# Side-chain changes in a nanobody designed against a MoaD/ThiS family protein

The target was a MoaD/ThiS family protein from Gammaproteobacteria: MIPRPVEITVKLFATLRDFLPEDAKFHAFKVEVSADDSPQEVLDRFNVPRAMSHLVLLNGVYLSLTEREKALFRDGDTLSVWPPVAGG

The starting nanobody, numbered sequentially along its chain, was: QVQLQESGGGLVQAGGSLRLSCAASGSISYIFLWDWDRQAPGKQRELVATIDFDGTPEYADSVKGRFTISRDNAKNTVYLQMNSLKPEDTAVYYCNAEIFSSSRRLVDYWGQGTQVTVSS

Co-folded model of the target and the binder:
């Protein structure tokens, strides 16, 4: 049995716009994920380089490297990612 | 504490232009994103334009080609140049800034809004 999906919004800013799917609008796209997925697994699925995942926010709240590996999603959540400001 | 103040609204004939400004004041660390939203009477608030911290803009389809968003980081100010205005653009326009606080939270700050009225 496939884990029950939830729908989240993913927002990718600045140079991370290169990883947005073609139907994205205003840095954002909706995606179905498993409630068991971690933020890091979802970003990996969209080929967002871990080195570019500098600031990762769930519903506006910063996620540490450890928190990004946990199953945290609820339906309607927003995951937002910014790259390093200096362009790394 | 951050406060946003819009200005530049008013009454204009269809086909005319207006330039909205929104200045942020207070304890401002870094503004990641500026938005302009609008809300017409009886309608839901809609996102009109956004500008990322690297200056990359994006627009709603209804305003693309007519509106231009820009930012002046030295003045902590965002602008919306509105050309070729239509009666359908009549709304209260709100600016929004997303600022990362020391409490590890991205905080949205909103202005009080400025009325734009486009007569036919």
């Amino acid at each position: 049995m496939i884990p029950r999906p939830v729908e989240i919004t993913v927002k990718l800013f600045a140079t991370l716009r290169d990883f947005l799917p073609e139907d994205a609008k205003f840095h954002a796209f909706k995606v179905e994920v498993s409630a068991d997925d971690s933020p890091q697994e979802v970003l990996d699925r969209f080929n967002v380089p871990r080195a570019m995942s500098h600031l990762v926010l769930l519903n506006g709240v910063y996620l540490s490297l450890t928190e990004r590996e946990k199953a945290l999603f609820r339906d309607g959540d927003t995951l937002s990612v910014w790259p390093p400001v200096a362009g790394g | 504490q951050v406060q946003l103040q819009e200005s530049g609204g008013g009454l204009v004939q269809a086909g005319g232009s207006l330039r909205l400004s929104c200045a942020a004041s207070g304890s401002i660390s870094y503004i990641f994103l500026w938005d302009w939203d609008r809300q017409a009477p009886g309608k839901q608030r809609e996102l009109v334009a956004t500008i990322d911290f690297d200056g990359t803009p994006e627009y709603a389809d209804s305003v693309k080609g007519r509106f231009t968003i820009s930012r002046d980081n030295a003045k902590n100010t965002v602008y919306l140049q509105m050309n070729s205005l239509k009666p359908e653009d009549t709304a209260v326009y709100y600016c929004n800034a997303e600022i990362f606080s020391s409490s590890r939270r991205l905080v949205d700050y909103w202005g009080q809004g400025t009325q734009v009225t486009v007569s036919s």

All structures and effects described here were computed, not measured, and real binding may differ.

## The CDR loops and target Trp82, Arg17 and Tyr62

The first step combined F53P and T56N in the binder's CDR2 loop with R105G and L106F in CDR3. Judged against the starting design, this variant's predicted hold on the target was looser. Neither design could be placed reliably on the target, so no contacts explained the difference. The starting sequence was retained.

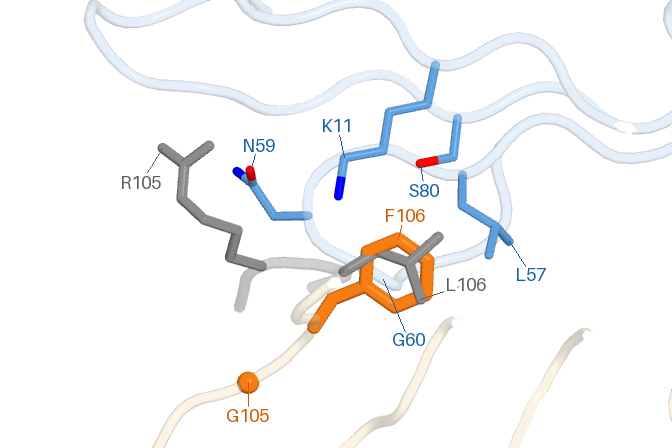
Binder changes L106F and R105G near target Leu57, Asn59 and Gly60, with the old binder laid onto the new pose, old side chains in gray, new ones in orange and target residues in blue. Throughout, dashed lines are the polar contacts of just the one model drawn; the description keeps to bonds found in a majority of the models.

Carrying F32M in CDR1, the binder formed a modelled interaction that was stronger than that of the starting design. It now took up a defined position, with Met32 lying against target Trp82. The slimmer, flexible methionine may have fitted beside the indole ring more easily than a rigid phenylalanine. F32M was carried forward.

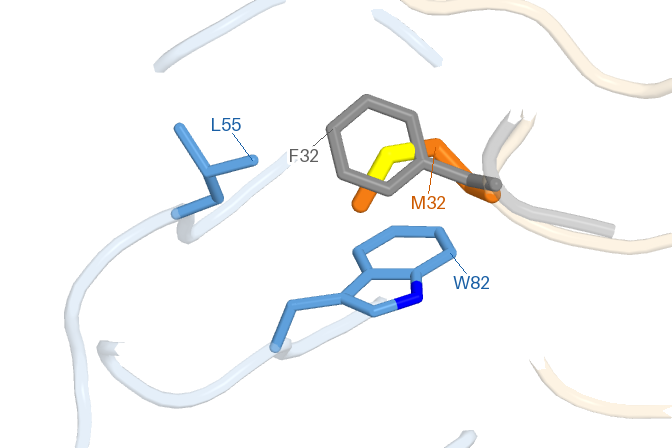
Binder change F32M, shown with target Leu55 and Trp82.

With D52I and E58F in CDR2, predicted binding weakened greatly, and the binder's position became uncertain again. Binder Asp52 had rested against target Phe13 and His27, hydrogen-bonded to the Ala14 backbone and formed a salt bridge with Arg17. Binder Glu58 had lain against target Phe26 and hydrogen-bonded to its backbone. Hydrophobic side chains cannot supply these polar bonds, which probably explained the loss. Neither change was kept.

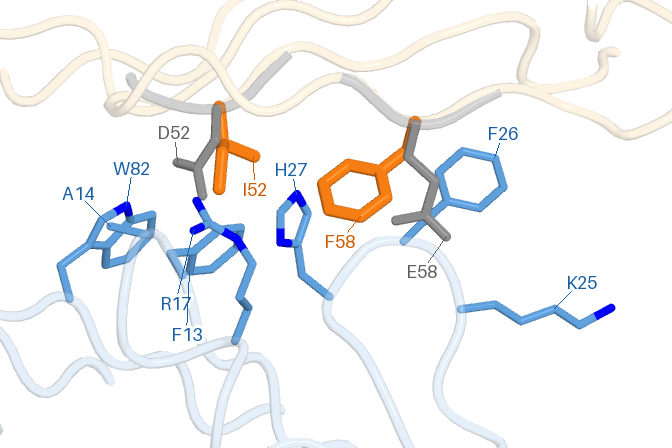
Binder changes D52I and E58F, laid onto the earlier design's pose, with target Phe13, Ala14, Arg17, Phe26 and His27.

Introduced into CDR1, Y30R was a predicted improvement for binding and was kept. Binder Tyr30 had touched the target's terminal Gly88 and hydrogen-bonded to its backbone, whereas Arg30 found no lasting partner. The contact between binder Leu106 and target Gly60 also disappeared. Since contacts were only lost, they did not explain the gain.

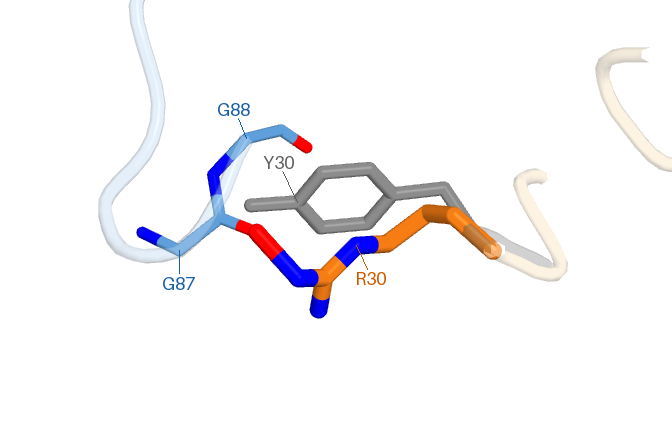
Binder change Y30R, shown with target Gly87 and Gly88.

The next variant combined D54G, T56V and P57I in CDR2 with R104L in CDR3, and its predicted affinity probably rose above that of the best design so far. D54G removed a salt bridge to target Arg17 and most of the contact with Ala14. T56V gave up a hydrogen bond to Arg17, but the valine nestled against target Ala14 and His27 as well as Arg17. Binder position 57 had no persistent contact before or after.

In CDR3, Leu104 kept the backbone hydrogen bond and packing that Arg104 had made with target Tyr62, while binder Arg105 gained contact with target Val61 and binder Leu106 returned to target Gly60. Broader packing may have outweighed the lost polar bonds, although no single change could be credited. All four were carried forward.

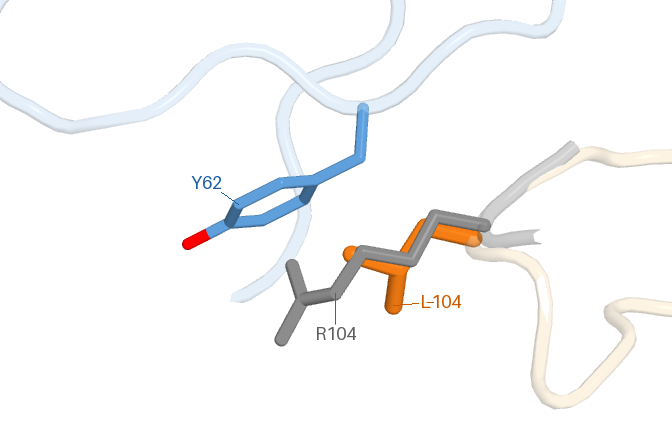
Binder change R104L, shown with target Tyr62.

F53S and Y59F, both in CDR2, gave a firmer predicted hold than that of the best design so far. Binder Phe53 had spread across target Ala14, Trp82, Pro83 and Val85, whereas the small Ser53 hydrogen-bonded to Trp82. Binder position 59 only grazed target Phe26 with either ring. A small polar group may have suited the space beside Trp82 better than a bulky one, despite covering less surface. Both changes were kept.

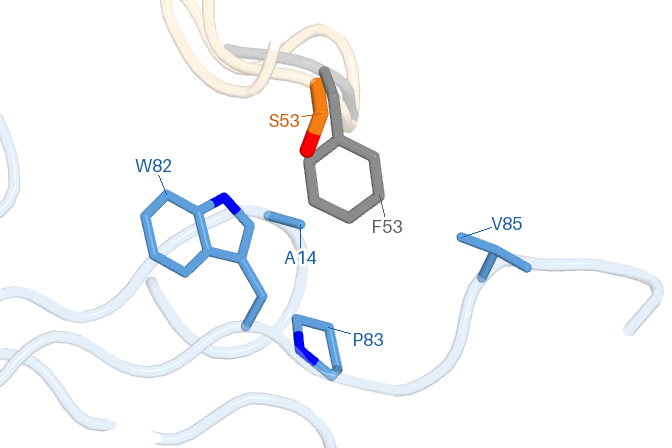
Binder change F53S, shown with target Ala14, Trp82, Pro83 and Val85.

## The target's Leu55–Leu57 strand and Phe13 loop

Carrying M32F in CDR1, T50Q and G54I in CDR2 and L106F in CDR3, the binder formed a far weaker modelled interaction than the best design so far, with no dependable placement. Besides undoing the earlier gain at position 32, this step replaced binder Thr50, which had touched target Phe26 and hydrogen-bonded to His27, and added bulk at Gly54, next to target Ala14. It also enlarged binder Leu106, which had sat against target Leu57 and Gly60 and shared a backbone hydrogen bond with the latter. Crowding was a plausible cause, but could not be traced to one position. The changes were dropped.

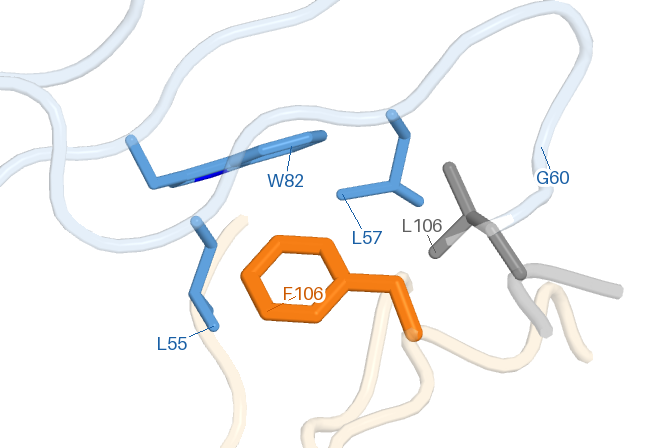
Binder change L106F, shown with target Leu55, Leu57, Gly60 and Trp82.

With F100A alone in CDR3, computed binding weakened sharply. Binder Phe100 had covered target Leu55 and Leu57, a hydrophobic patch on a strand, whereas Ala100 made no sustained contact. Binder Leu106 also lost its packing with target Gly60. A methyl group was apparently too short to reach the leucines, and the ring may also have supported the neighbouring part of CDR3. Phe100 was retained.

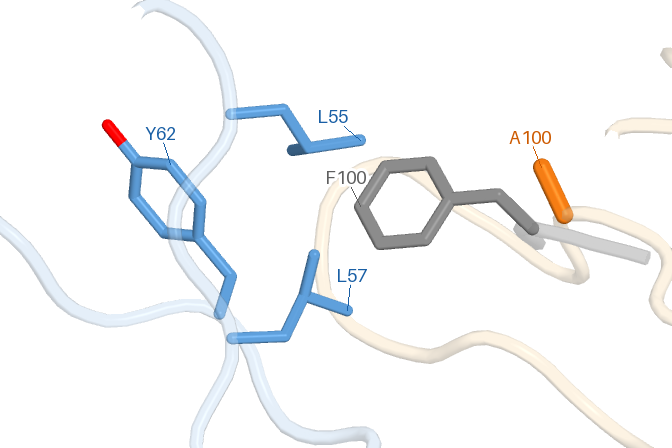
Binder change F100A, shown with target Leu55, Leu57 and Tyr62.

Introduced together, D52L in CDR2 and R105H in CDR3 were a large setback for predicted binding, leaving the complex poorly defined. Binder Asp52 had still been touching target Phe13 and His27 and hydrogen-bonding to the Ala14 backbone, though by now without the Arg17 salt bridge. Binder Arg105 had only brushed target Gly60 and Val61. Leucine resembles aspartate in shape, but its side chain cannot form that hydrogen bond. This was one likely cause, although R105H may also have contributed, and both changes were discarded.

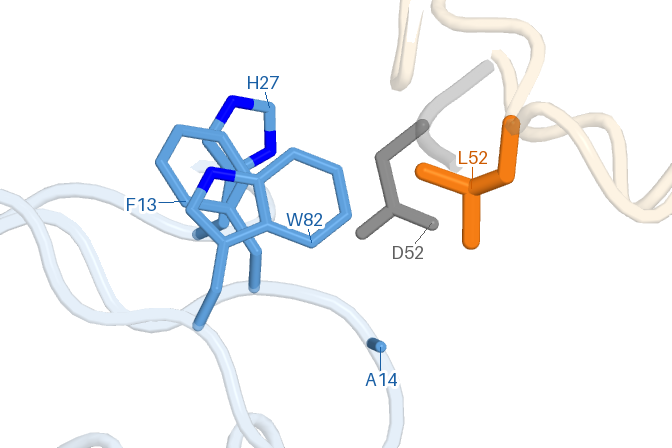
Binder change D52L, shown with target Phe13, Ala14, His27 and Trp82.

For the variant with D52R, V56D and F59L in CDR2 and F100Y in CDR3, expected affinity probably sank far below that of the best design so far. No reliable arrangement emerged. D52R put a long, positive side chain where a short acid had bonded to target Ala14, and V56D put a charge where valine had packed against target Ala14, Arg17 and His27. Either could have disturbed the fit, as could the loss of the ring near target Phe26 or the new hydroxyl near Leu55 and Leu57. None was kept.

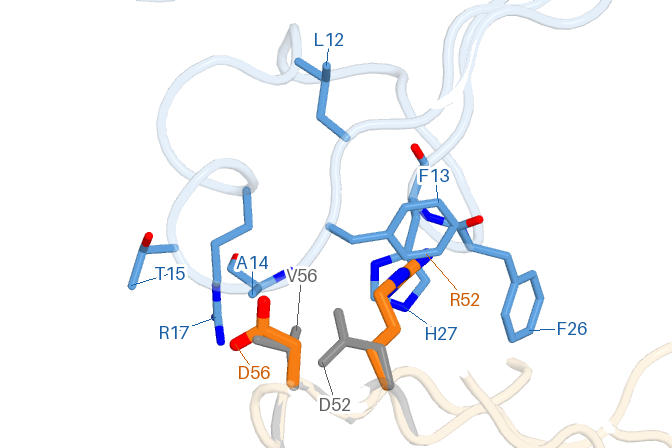
Binder changes D52R and V56D, laid onto the earlier design's pose, with target Phe13, Ala14, Arg17 and His27.

Judged against the best design so far, the F100L variant's modelled hold was neither firmer nor looser. Leu100 in CDR3 kept the contact with target Leu55 but not the one with Leu57. Set beside the alanine result, this suggested that the position needed hydrophobic bulk more than an aromatic ring. With no clear gain, Phe100 stayed.

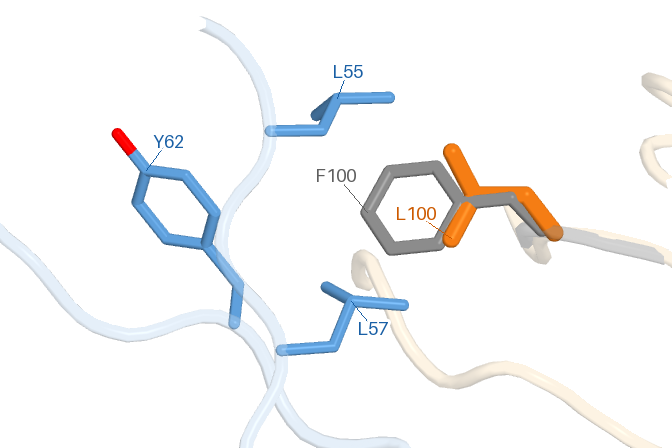
Binder change F100L, shown with target Leu55, Leu57 and Tyr62.

## The target loops around His27 and Val61

Carrying V56G and F59Y in CDR2, the binder formed a predicted interaction far weaker than that of the best design so far. Where binder Val56 had fitted against target Ala14, Arg17 and His27, Gly56 only skimmed the latter two, and binder Asp52 lost its packing with His27 as well. Position 59 remained at the fringe of target Phe26. The contacts pointed to V56G, which probably left a gap and made the loop more flexible. The pair was not kept.

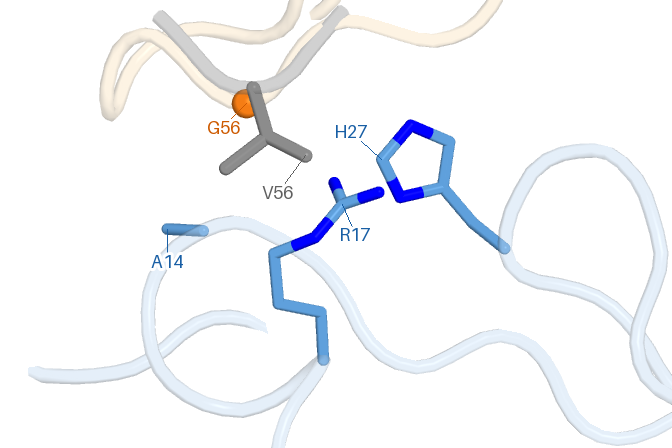
Binder change V56G, shown with target Ala14, Arg17 and His27.

With V56P and F59I in CDR2 and R105Y and L106I in CDR3, modelled binding weakened greatly, and the binder could no longer be positioned with confidence. Proline restricts the backbone and may have distorted the loop facing target Arg17 and His27. Isoleucine branches closer to the backbone than leucine and may have hindered the hydrogen bond from binder position 106 to target Gly60. Binder Phe59 and Arg105 had made only light contacts, but their replacements could not be ruled out as causes. All four changes were dropped.

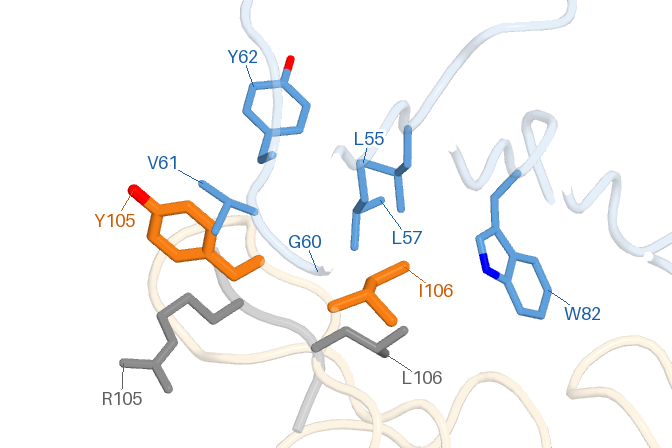
Binder changes L106I and R105Y, shown with target Leu57, Gly60, Val61 and Tyr62.

Introduced alone into CDR2, F59Y was a neutral change for predicted binding, and Phe59 was retained. Either ring made only glancing contact with target Phe26, so the hydroxyl seemed to matter little. This implied that V56G had caused the loss when paired with F59Y, and that F53S had probably supplied the gain when paired with Y59F.

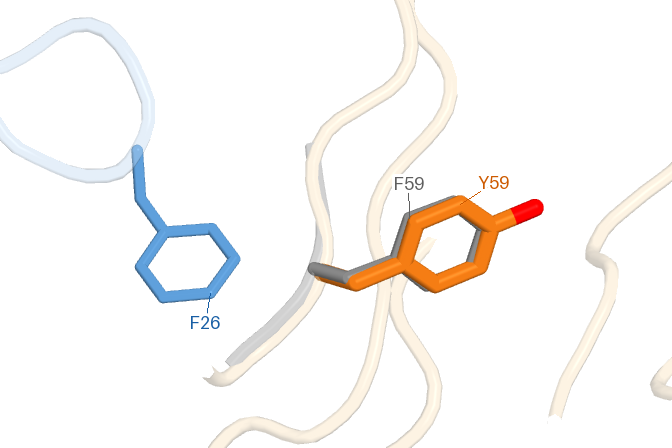
Binder change F59Y, shown with target Phe26.

The R105F variant's computed affinity probably fell far below that of the best design so far. In CDR3, Arg105 had lightly touched target Gly60 and Val61, whereas Phe105 made fuller contact with Val61, so the contacts did not account for the loss. Arginine's charge or flexibility may have mattered more than its direct contacts, and it was retained.

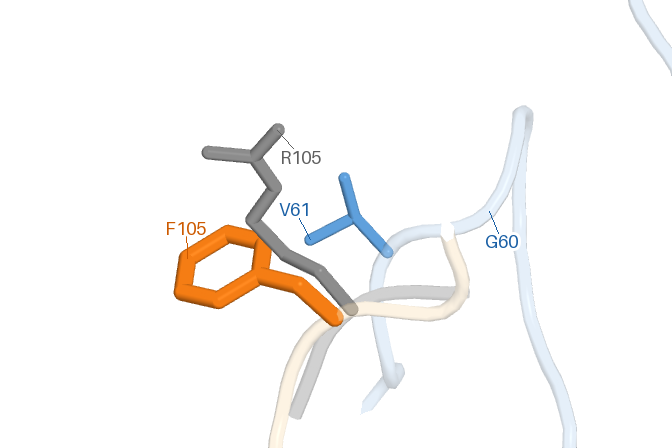
Binder change R105F, shown with target Gly60 and Val61.

M32F in CDR1, combined with T50G, D52Y and S53G in CDR2, gave a far looser predicted hold than that of the best design so far, with no well-defined complex. The step replaced the methionine beside target Trp82 and the side chains that had hydrogen-bonded to target His27, Ala14 and Trp82. Losing these together probably undermined the interface, although their shares could not be separated. The variant was discarded.

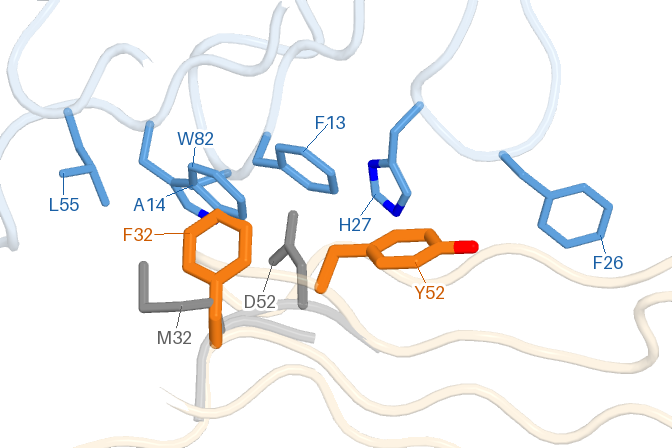
Binder changes D52Y and M32F, laid onto the earlier design's pose, with target Phe13, Ala14, His27 and Trp82.

## The whole interface

The best design overall carried Y30R, F32M, F53S, D54G, T56V, P57I, Y59F and R104L. It was predicted to bind far better than the starting nanobody, through a confidently modelled interface.

Its sequence was: QVQLQESGGGLVQAGGSLRLSCAASGSISRIMLWDWDRQAPGKQRELVATIDSGGVIEFADSVKGRFTISRDNAKNTVYLQMNSLKPEDTAVYYCNAEIFSSSLRLVDYWGQGTQVTVSS

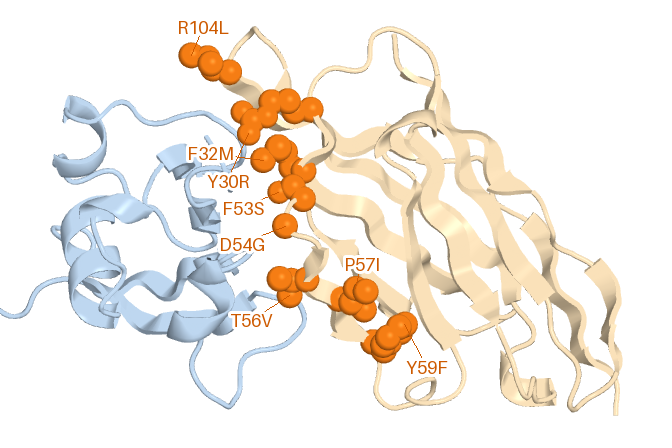
The whole final complex, with the target in pale blue, the binder in pale orange and the side chains that differ from the start as orange spheres.

The predictions favored hydrophobic side chains over the target's strands: binder Met32 against Trp82, phenylalanine or leucine at binder position 100 against Leu55, and binder Leu106 against Leu57. Alongside these, the backbones of binder Leu104 and Leu106 hydrogen-bonded to those of target Tyr62 and Gly60, respectively.

In CDR2, the favored design used polar side chains, with Thr50, Asp52, Ser53 and Glu58 hydrogen-bonding to target His27, the Ala14 backbone, Trp82 and the Phe26 backbone, respectively. Nonpolar packing accompanied these bonds, from binder Val56 on target Ala14, Arg17 and His27, binder Leu33 on target Phe13, and the binder's framework Leu47 on target Phe26. Leu33 and Leu47 were never varied.

The predictions argued against phenylalanine at binder positions 32 and 105, and probably 53, and against shrinking Phe100 to alanine or Val56 to glycine. Every variant that replaced Asp52 fared far worse, although each also carried other changes. Overall, the predictions favored a binder that covered the target's hydrophobic patches with suitably sized side chains and kept small hydrogen-bonding residues at positions 50, 52 and 53.